Biochemist: The target is the cyanophage baseplate Pam3 plug gp18 domain-containing protein.

Its sequence is: MQIITLSAEMSQQFNISLDSVSCTMKFHQHTTGLYLDLWVGDAAVCLGVLCMNANRLVRYSYLRARTGFSGDLFFIDSQGADDPQWSELGTRFQLCYITNAELESAAA

The starting nanobody, numbered sequentially along the chain, is: QVQLQESGGGLVQPGGSLRLSCAASGFTAHFVAEYWVRQAPEKGLEWVSTIWIENGNTYYKESVKGRFTVSRDNAKNTLYLQMNSLKPEDAAQYYCATRAIGRDSNVKDYRGQGTQVTVSS

Co-folded model of the target and the binder:
């Protein structure tokens, strides 16, 4: 599992390797919550996904198979059960990446 | 089917110390974070401390920072809370909890039965 320490910023974009796949992530804060855009190369995996605490961010994107993205992303509130927001990213709210292999090894 | 069992609670004088333990058993999900919460009479649950399992990073409620230390023994699958310089306001039922991820589920919370900490003058 990989913990992705975000900056406490209302908008950020960066490249990252997840299970040897080069991805681009963009996070942007709106009044309604924090949103994720995710790409592999120029191909969108998901766009405008509302980030919720403890929920899989990419599980239901039908674009996963065409982009080669595997595994999933979760936000975890280290202090409660609140959804992530920009001012406490990287401290209270941590983004986690888990591989499909790790999910399959868990006694689900 | 994850089961958590707290121990190490008791009666202590102000300024004293206690070490709480939380043993996890049952089938294993992929544990992400373990944490301590507490509940005093007529109060809601209050977060105390968190440890992230992958990197060992720790976080504390401001009022316990410097007095409490959370740690984990991965070989024993046991969470600890070392409580030093205890104050009357620390008296509460202490619960350990874990956040775990299964193959086809969102993150789930599991919580133990709790252990009582009493601080008396």
């Amino acid at each position: 599992m990989q913990i992705i320490t975000l900056s406490a910023e209302m908008s950020q974009q960066f490249n990252i390797s997840l299970d040897s796949v080069s991805c681009t992530m963009k996070f942007h804060q709106h009044t309604t919550g924090l949103y994720l855009d995710l790409w592999v190369g120029d191909a969108a995996v998901c766009l405008g996904v509302l980030c919720m605490n403890a929920n899989r961010l990419v599980r239901y994107s039908y674009l996963r198979a065409r982009t080669g993205f595997s595994g999933d992303l979760f936000f975890i509130d280290s202090q409660g059960a609140d959804d992530p927001q920009w001012s406490e990213l990287g401290t209270r709210f941590q983004l986690c990446y888990i591989t499909n292999a790790e999910l399959e090894s868990a006694a689900a | 089917q994850v089961q958590l069992q707290e121990s190490g609670g008791g009666l202590v004088q102000p300024g004293g110390s206690l070490r709480l333990s939380c043993a996890a058993s049952g089938f294993t999900a992929h544990f992400v974070a373990e944490y301590w919460v507490r509940q005093a009479p007529e109060k809601g649950l209050e977060w105390v401390s968190t440890i992230w399992i992958e990197n060992g990073n720790t976080y504390y409620k401001e009022s316990v920072k410097g007095r409490f230390t959370v740690s984990r023994d991965n070989a024993k699958n046991t969470l600890y809370l070392q409580m030093n310089s205890l104050k009357p306001e620390d008296a509460a039922q202490y619960y350990c909890a874990t956040r775990a991820i299964g193959r086809d589920s969102n993150v789930k919370d599991y919580r133990g039965q709790g252990t009582q900490v009493t601080v008396s003058s």

Structural biologist: Nothing here is measured: the structures are predicted, and each effect is judged by a computed score for the interface.

Biochemist: What does Y59→A/R103→K/D104→F do to the starting nanobody?

Structural biologist: It is expected to hurt, so the start remains our template. In CDR2, alanine gives up the tyrosine's packing on target T91 and hydrogen bond to Q94. In CDR3, F104 loses a backbone hydrogen bond to target R59, while position 103 shifts from target R56, L103 and E104 to A106 and A107. The three mutations come together, so none can be blamed alone.

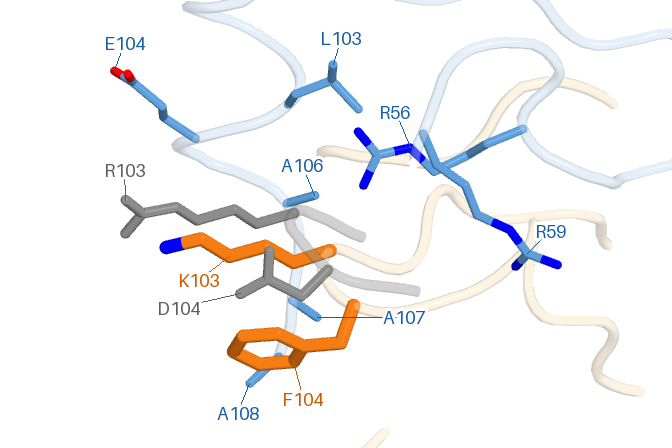
R103→K/D104→F near target R56, R59, L103 and A107, with old side chains gray, new ones orange and target residues blue. The close-ups each come from a single predicted structure, whose polar contacts are dashed; only those that persist from model to model count as bonds in the text.

Biochemist: How does T50→G fare?

Structural biologist: It is far inferior by the score. This CDR2 threonine rests against target S78 and hydrogen bonds to its backbone. With glycine, no reliable binding arrangement is predicted. That suggests the small hydroxyl-bearing side chain is an anchor, though glycine's flexibility may also unsettle the nanobody locally.

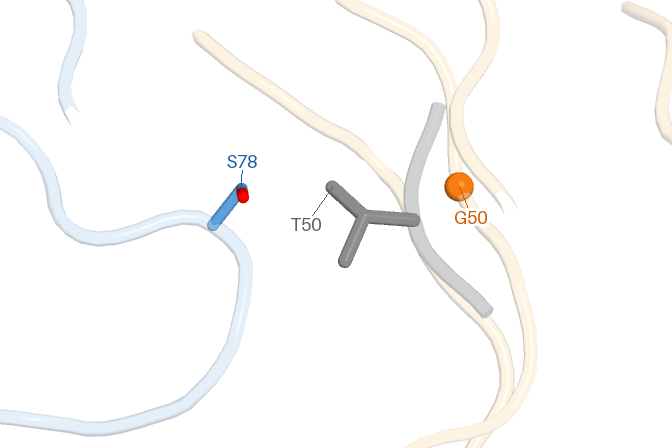
T50→G beside target S78.

Biochemist: And V32→I/D104→S/N106→Q?

Structural biologist: The score is about level, and the template stays. The larger isoleucine in CDR1 keeps target M1 and also reaches F74 and I76. Meanwhile, CDR3 positions 104 and 106 lose their hydrogen bonds to target R59, N55 and R56. Added hydrophobic contact may offset the polar losses, or neither may matter much.

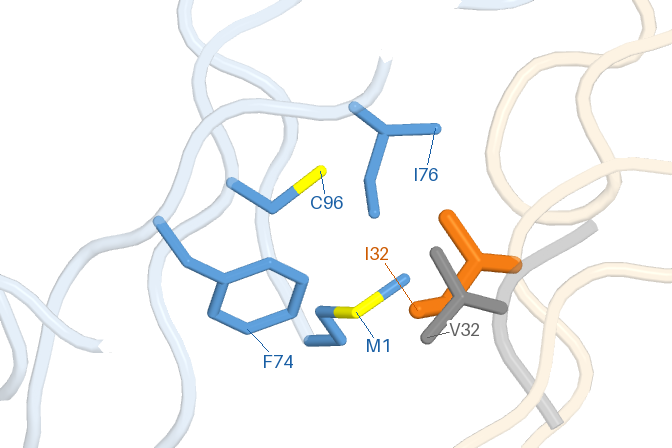
V32→I with target M1, F74, I76 and C96.

Biochemist: What about Y59→L alone?

Structural biologist: It is expected to make little difference, so tyrosine stays. Leucine still lies against target T91 but cannot hydrogen bond to Q94, which suggests that bond is dispensable.

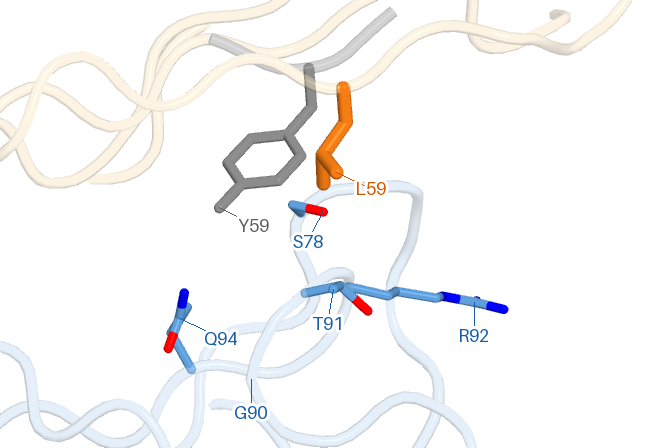
Y59→L near target T91 and Q94.

Biochemist: What happens with R99→H?

Structural biologist: This candidate is far superior by the score and becomes the template. At this CDR3 position, histidine keeps arginine's hydrogen bonds to the backbone of target D77 and G80, and adds packing against I76. Binder Y35 also gains contact with target Q79 and G80, although a few contacts elsewhere disappear. A compact ring probably suits the hydrophobic surface of target I76 better than a long, charged chain does.

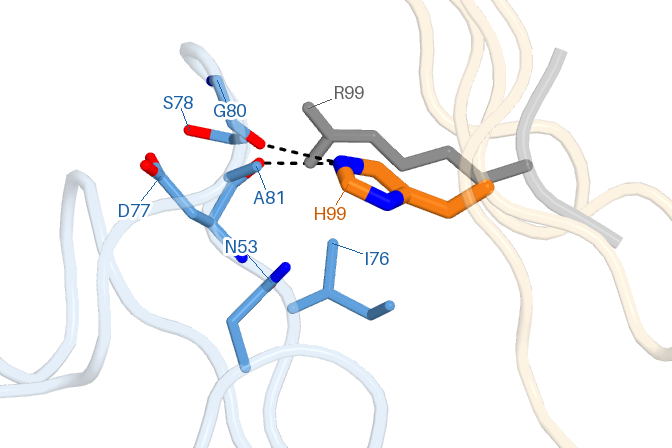
R99→H among target I76, D77 and G80.

Biochemist: On that template, what does R103→S do?

Structural biologist: It leaves the score essentially unchanged and is not kept. In this template, the CDR3 arginine only grazes target A106 and A107, and serine settles against A107. Neither length nor positive charge seems necessary here.

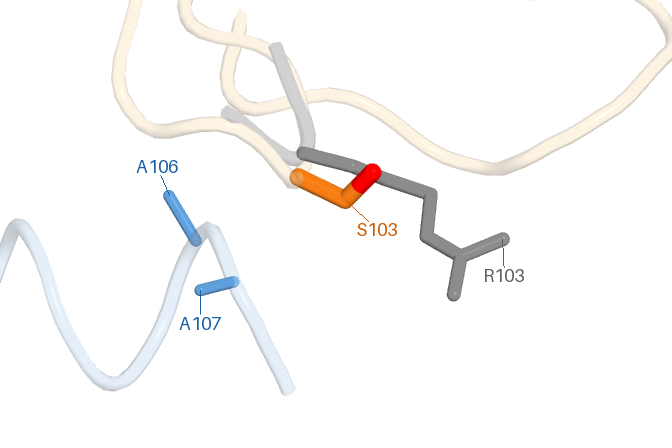
R103→S beside target A106 and A107.

Biochemist: How about Y35→L/W52→Y/R103→Y?

Structural biologist: That combination is expected to hurt badly. W52 in CDR2 spans target I3, I76, S78, Q94 and C96, and the smaller tyrosine no longer reaches I3 or C96. In CDR1, leucine only brushes target Q79 and G80, where binder Y35 packs. Binder Y103 does meet target A107. Losing the broad tryptophan ring is a plausible cause, but this candidate does not isolate it.

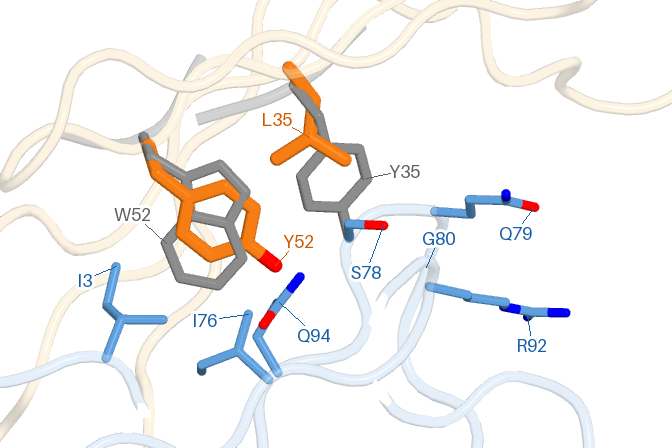
W52→Y/Y35→L with target I3, I76, S78, Q79, G80 and Q94.

Biochemist: What comes of Y35→Q/S105→W/V107→L?

Structural biologist: By the score, it is inferior to the template. Q35 trades packing on target Q79 and G80 for a hydrogen bond to the D77 backbone, while binder H99 loses its bonds to target D77 and G80. In CDR3, W105 keeps the backbone bond to target R56 and adds packing on R56, N100 and L103. L107 touches target A54 and F74 just as valine does. Glutamine may disturb the histidine's seating, or the bulkier loop may fit less comfortably.

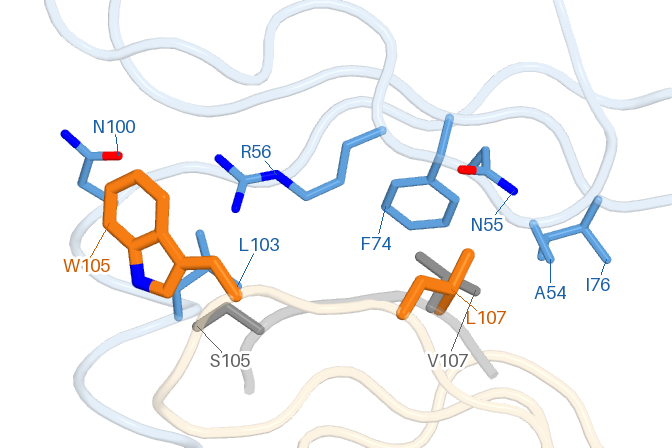
S105→W/V107→L near target A54, R56, F74, N100 and L103.

Biochemist: And H99→Y?

Structural biologist: The two are roughly tied, so histidine remains. Tyrosine drops the bonds to the backbone of target D77 and G80, but hydrogen bonds to N53 and lies against A54 and I76. Binder Y35 loses its hold on target Q79 and G80. Both rings cover target I76, which supports the idea that this packing is their advantage over arginine.

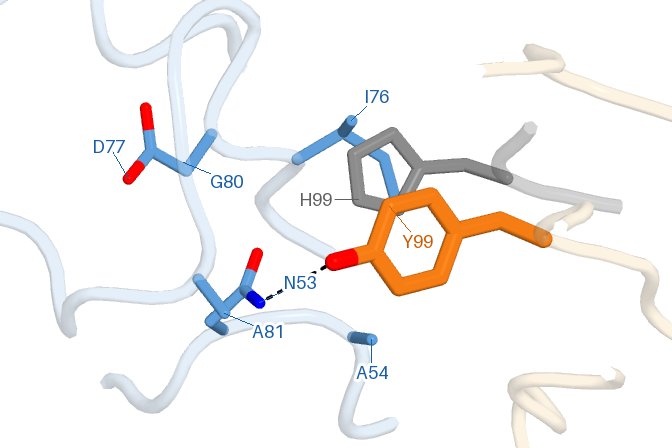
H99→Y with target N53, A54, I76, D77 and G80.

Biochemist: Where does A33→L/Y35→M/R103→F land?

Structural biologist: It comes out inferior by the score. In CDR1, L33 turns a glancing contact with target I76 into packing on I76 and S78, while M35 keeps target G80 but loses Q79. F103 only skims target A107. With both gains and losses, the contacts don't clearly explain the decline.

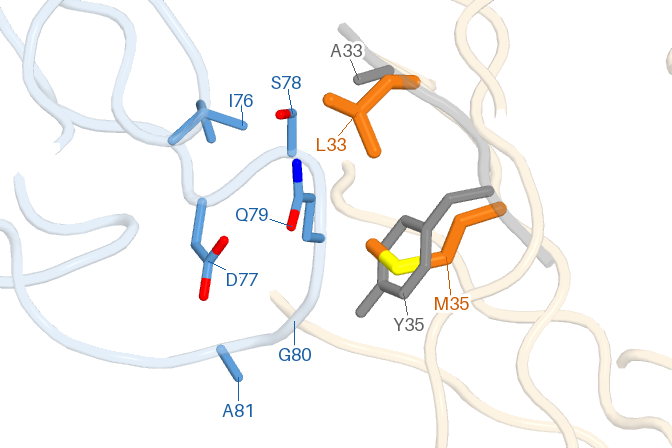
Y35→M/A33→L along target I76 to A81.

Biochemist: What is the prediction for H30→W/E54→Y/R103→F?

Structural biologist: Together they are expected to hurt. W30 in CDR1 keeps target A106 and adds M1 and E102, and F103 rests on target A107. In CDR2, position 54 goes from brushing target M1 to packing on I3, while binder W52 loses that same contact. The new tyrosine may be displacing the tryptophan, though the other mutations could contribute.

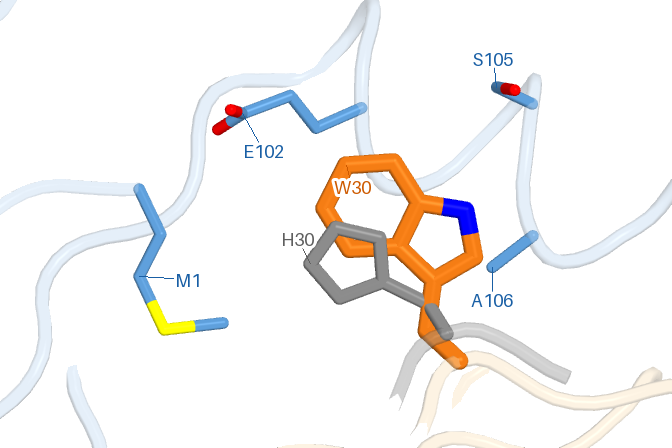
H30→W with target M1, E102, S105 and A106.

Biochemist: What does I101→D do?

Structural biologist: It is far inferior by the score. This CDR3 isoleucine sits against target I98 and A106, and with aspartate the complex can no longer be placed with confidence. Burying a charge against such nonpolar residues is probably costly, as is removing the hydrophobic side chain.

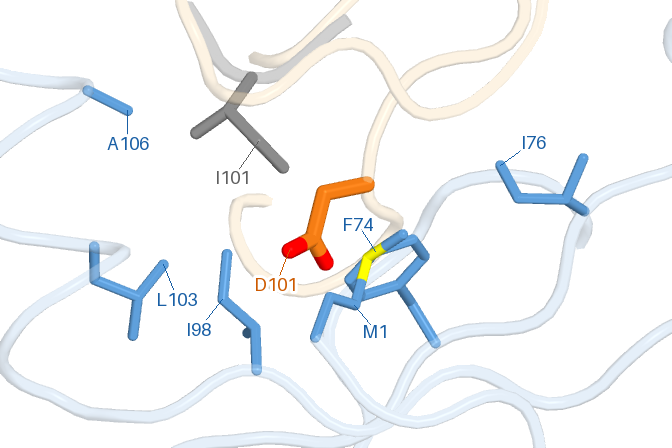
I101→D, overlaid on the template's pose, near target F74, I98, L103 and A106.

Biochemist: And R103→E?

Structural biologist: No real effect is expected, so arginine stays. Glutamate makes only a passing contact with target A107, much as arginine does with target A106 and A107. Tolerance of a charge reversal suggests that this side chain is largely exposed to solvent.

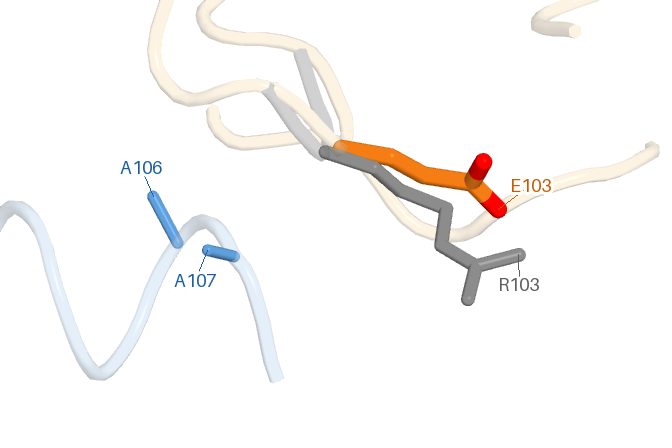
R103→E next to target A106 and A107.

Biochemist: How does I101→S compare with the template?

Structural biologist: It is expected to hurt severely. In place of isoleucine's packing on target I98 and A106, there is again no dependable docking. Serine is uncharged, so charge alone cannot explain both results at this position. The likelier common cause is lost hydrophobic bulk.

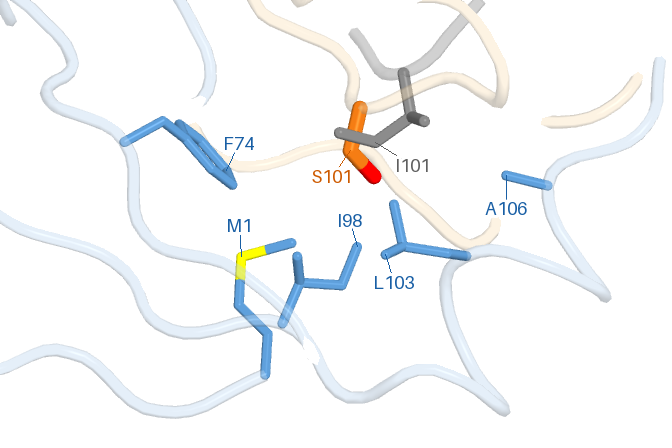
I101→S among target F74, I98, L103 and A106.

Biochemist: What about H30→I/H99→Y/V107→P?

Structural biologist: This candidate is superior by the score, and all three mutations enter the template. I30 keeps target A106 and adds E102. Y99 keeps target I76 and the bond to the G80 backbone, loses the D77 bond, and gains a bond to N53 and packing on A54. P107 retains target A54 and F74 and adds I76, and its ring may also stiffen CDR3. Elsewhere, binder T28 gains a backbone hydrogen bond with target A107. Since H99→Y alone is neutral, the gain presumably involves one or both of the other mutations, perhaps in concert with the tyrosine.

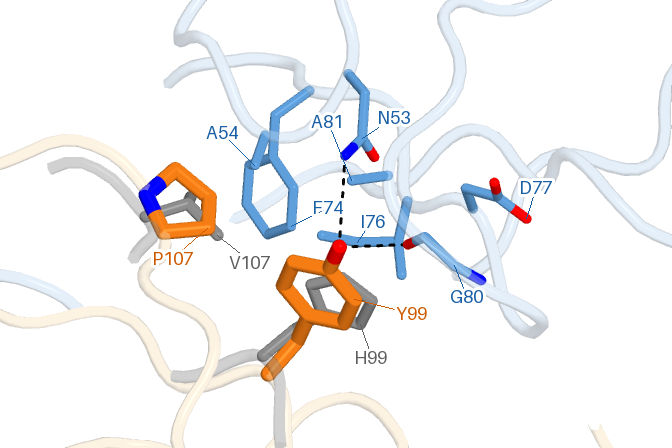
H99→Y/V107→P with target N53, A54, F74, I76 and G80.

Biochemist: From there, how does I30→S/E54→Y/N106→D do?

Structural biologist: By the score it is far inferior, and the template stands. S30 loses target E102 and scarcely reaches A106, while Y54 keeps target M1 but loses I3. Binder T28 and R103 both lose their backbone bonds to target A107. D106 preserves the contacts with target N55 and R56 and adds a salt bridge to R59, but that does not rescue the candidate. A looser grip on the target's C-terminal end may be responsible.

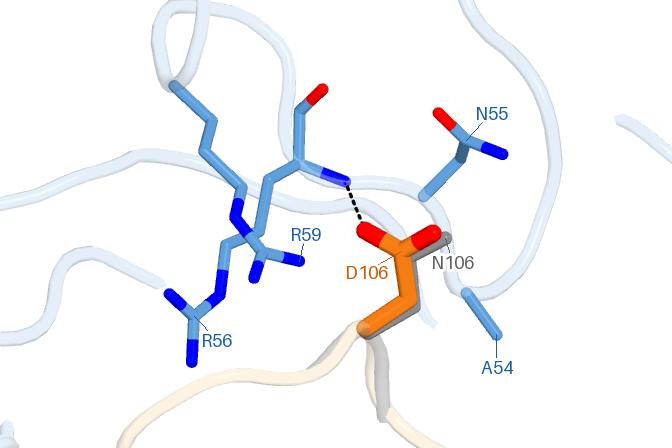
N106→D near target A54, N55, R56 and R59.

Biochemist: Which design is best overall?

Structural biologist: The one carrying H30→I/R99→Y/V107→P relative to the start. It is far superior to the start by the score, and its interface is predicted with confidence.

Its sequence is: QVQLQESGGGLVQPGGSLRLSCAASGFTAIFVAEYWVRQAPEKGLEWVSTIWIENGNTYYKESVKGRFTVSRDNAKNTLYLQMNSLKPEDAAQYYCATYAIGRDSNPKDYRGQGTQVTVSS

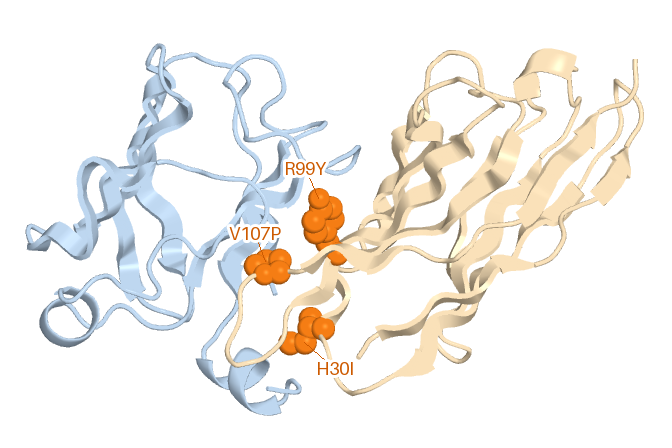
The whole final complex, with the target pale blue, the binder pale orange and side chains that differ from the start as orange spheres.

Biochemist: So what does this target want from a binder?

Structural biologist: The predictions favor covering the hydrophobic surface around target F74, I76 and I98, with hydrogen bonds to the neighboring backbone at S78 and G80. The clearest evidence comes from single mutations in the binder. These favor threonine at 50, hydrophobic isoleucine at 101, and a ring at 99, either histidine or tyrosine, over arginine. Combined mutations give less direct support for a broad tryptophan at 52, isoleucine at 30 and proline at 107.

Binder position 103 accepts serine or glutamate, and 59 accepts leucine, so neither seems to need its original polar group. The predictions argue strongly against glycine at 50 and small polar or acidic residues at 101. Every candidate that replaces binder Y35 or puts tyrosine at 54 is also inferior, though always alongside other mutations. Extra bulk or a new salt bridge is not expected to help reliably when existing contacts are lost along the way.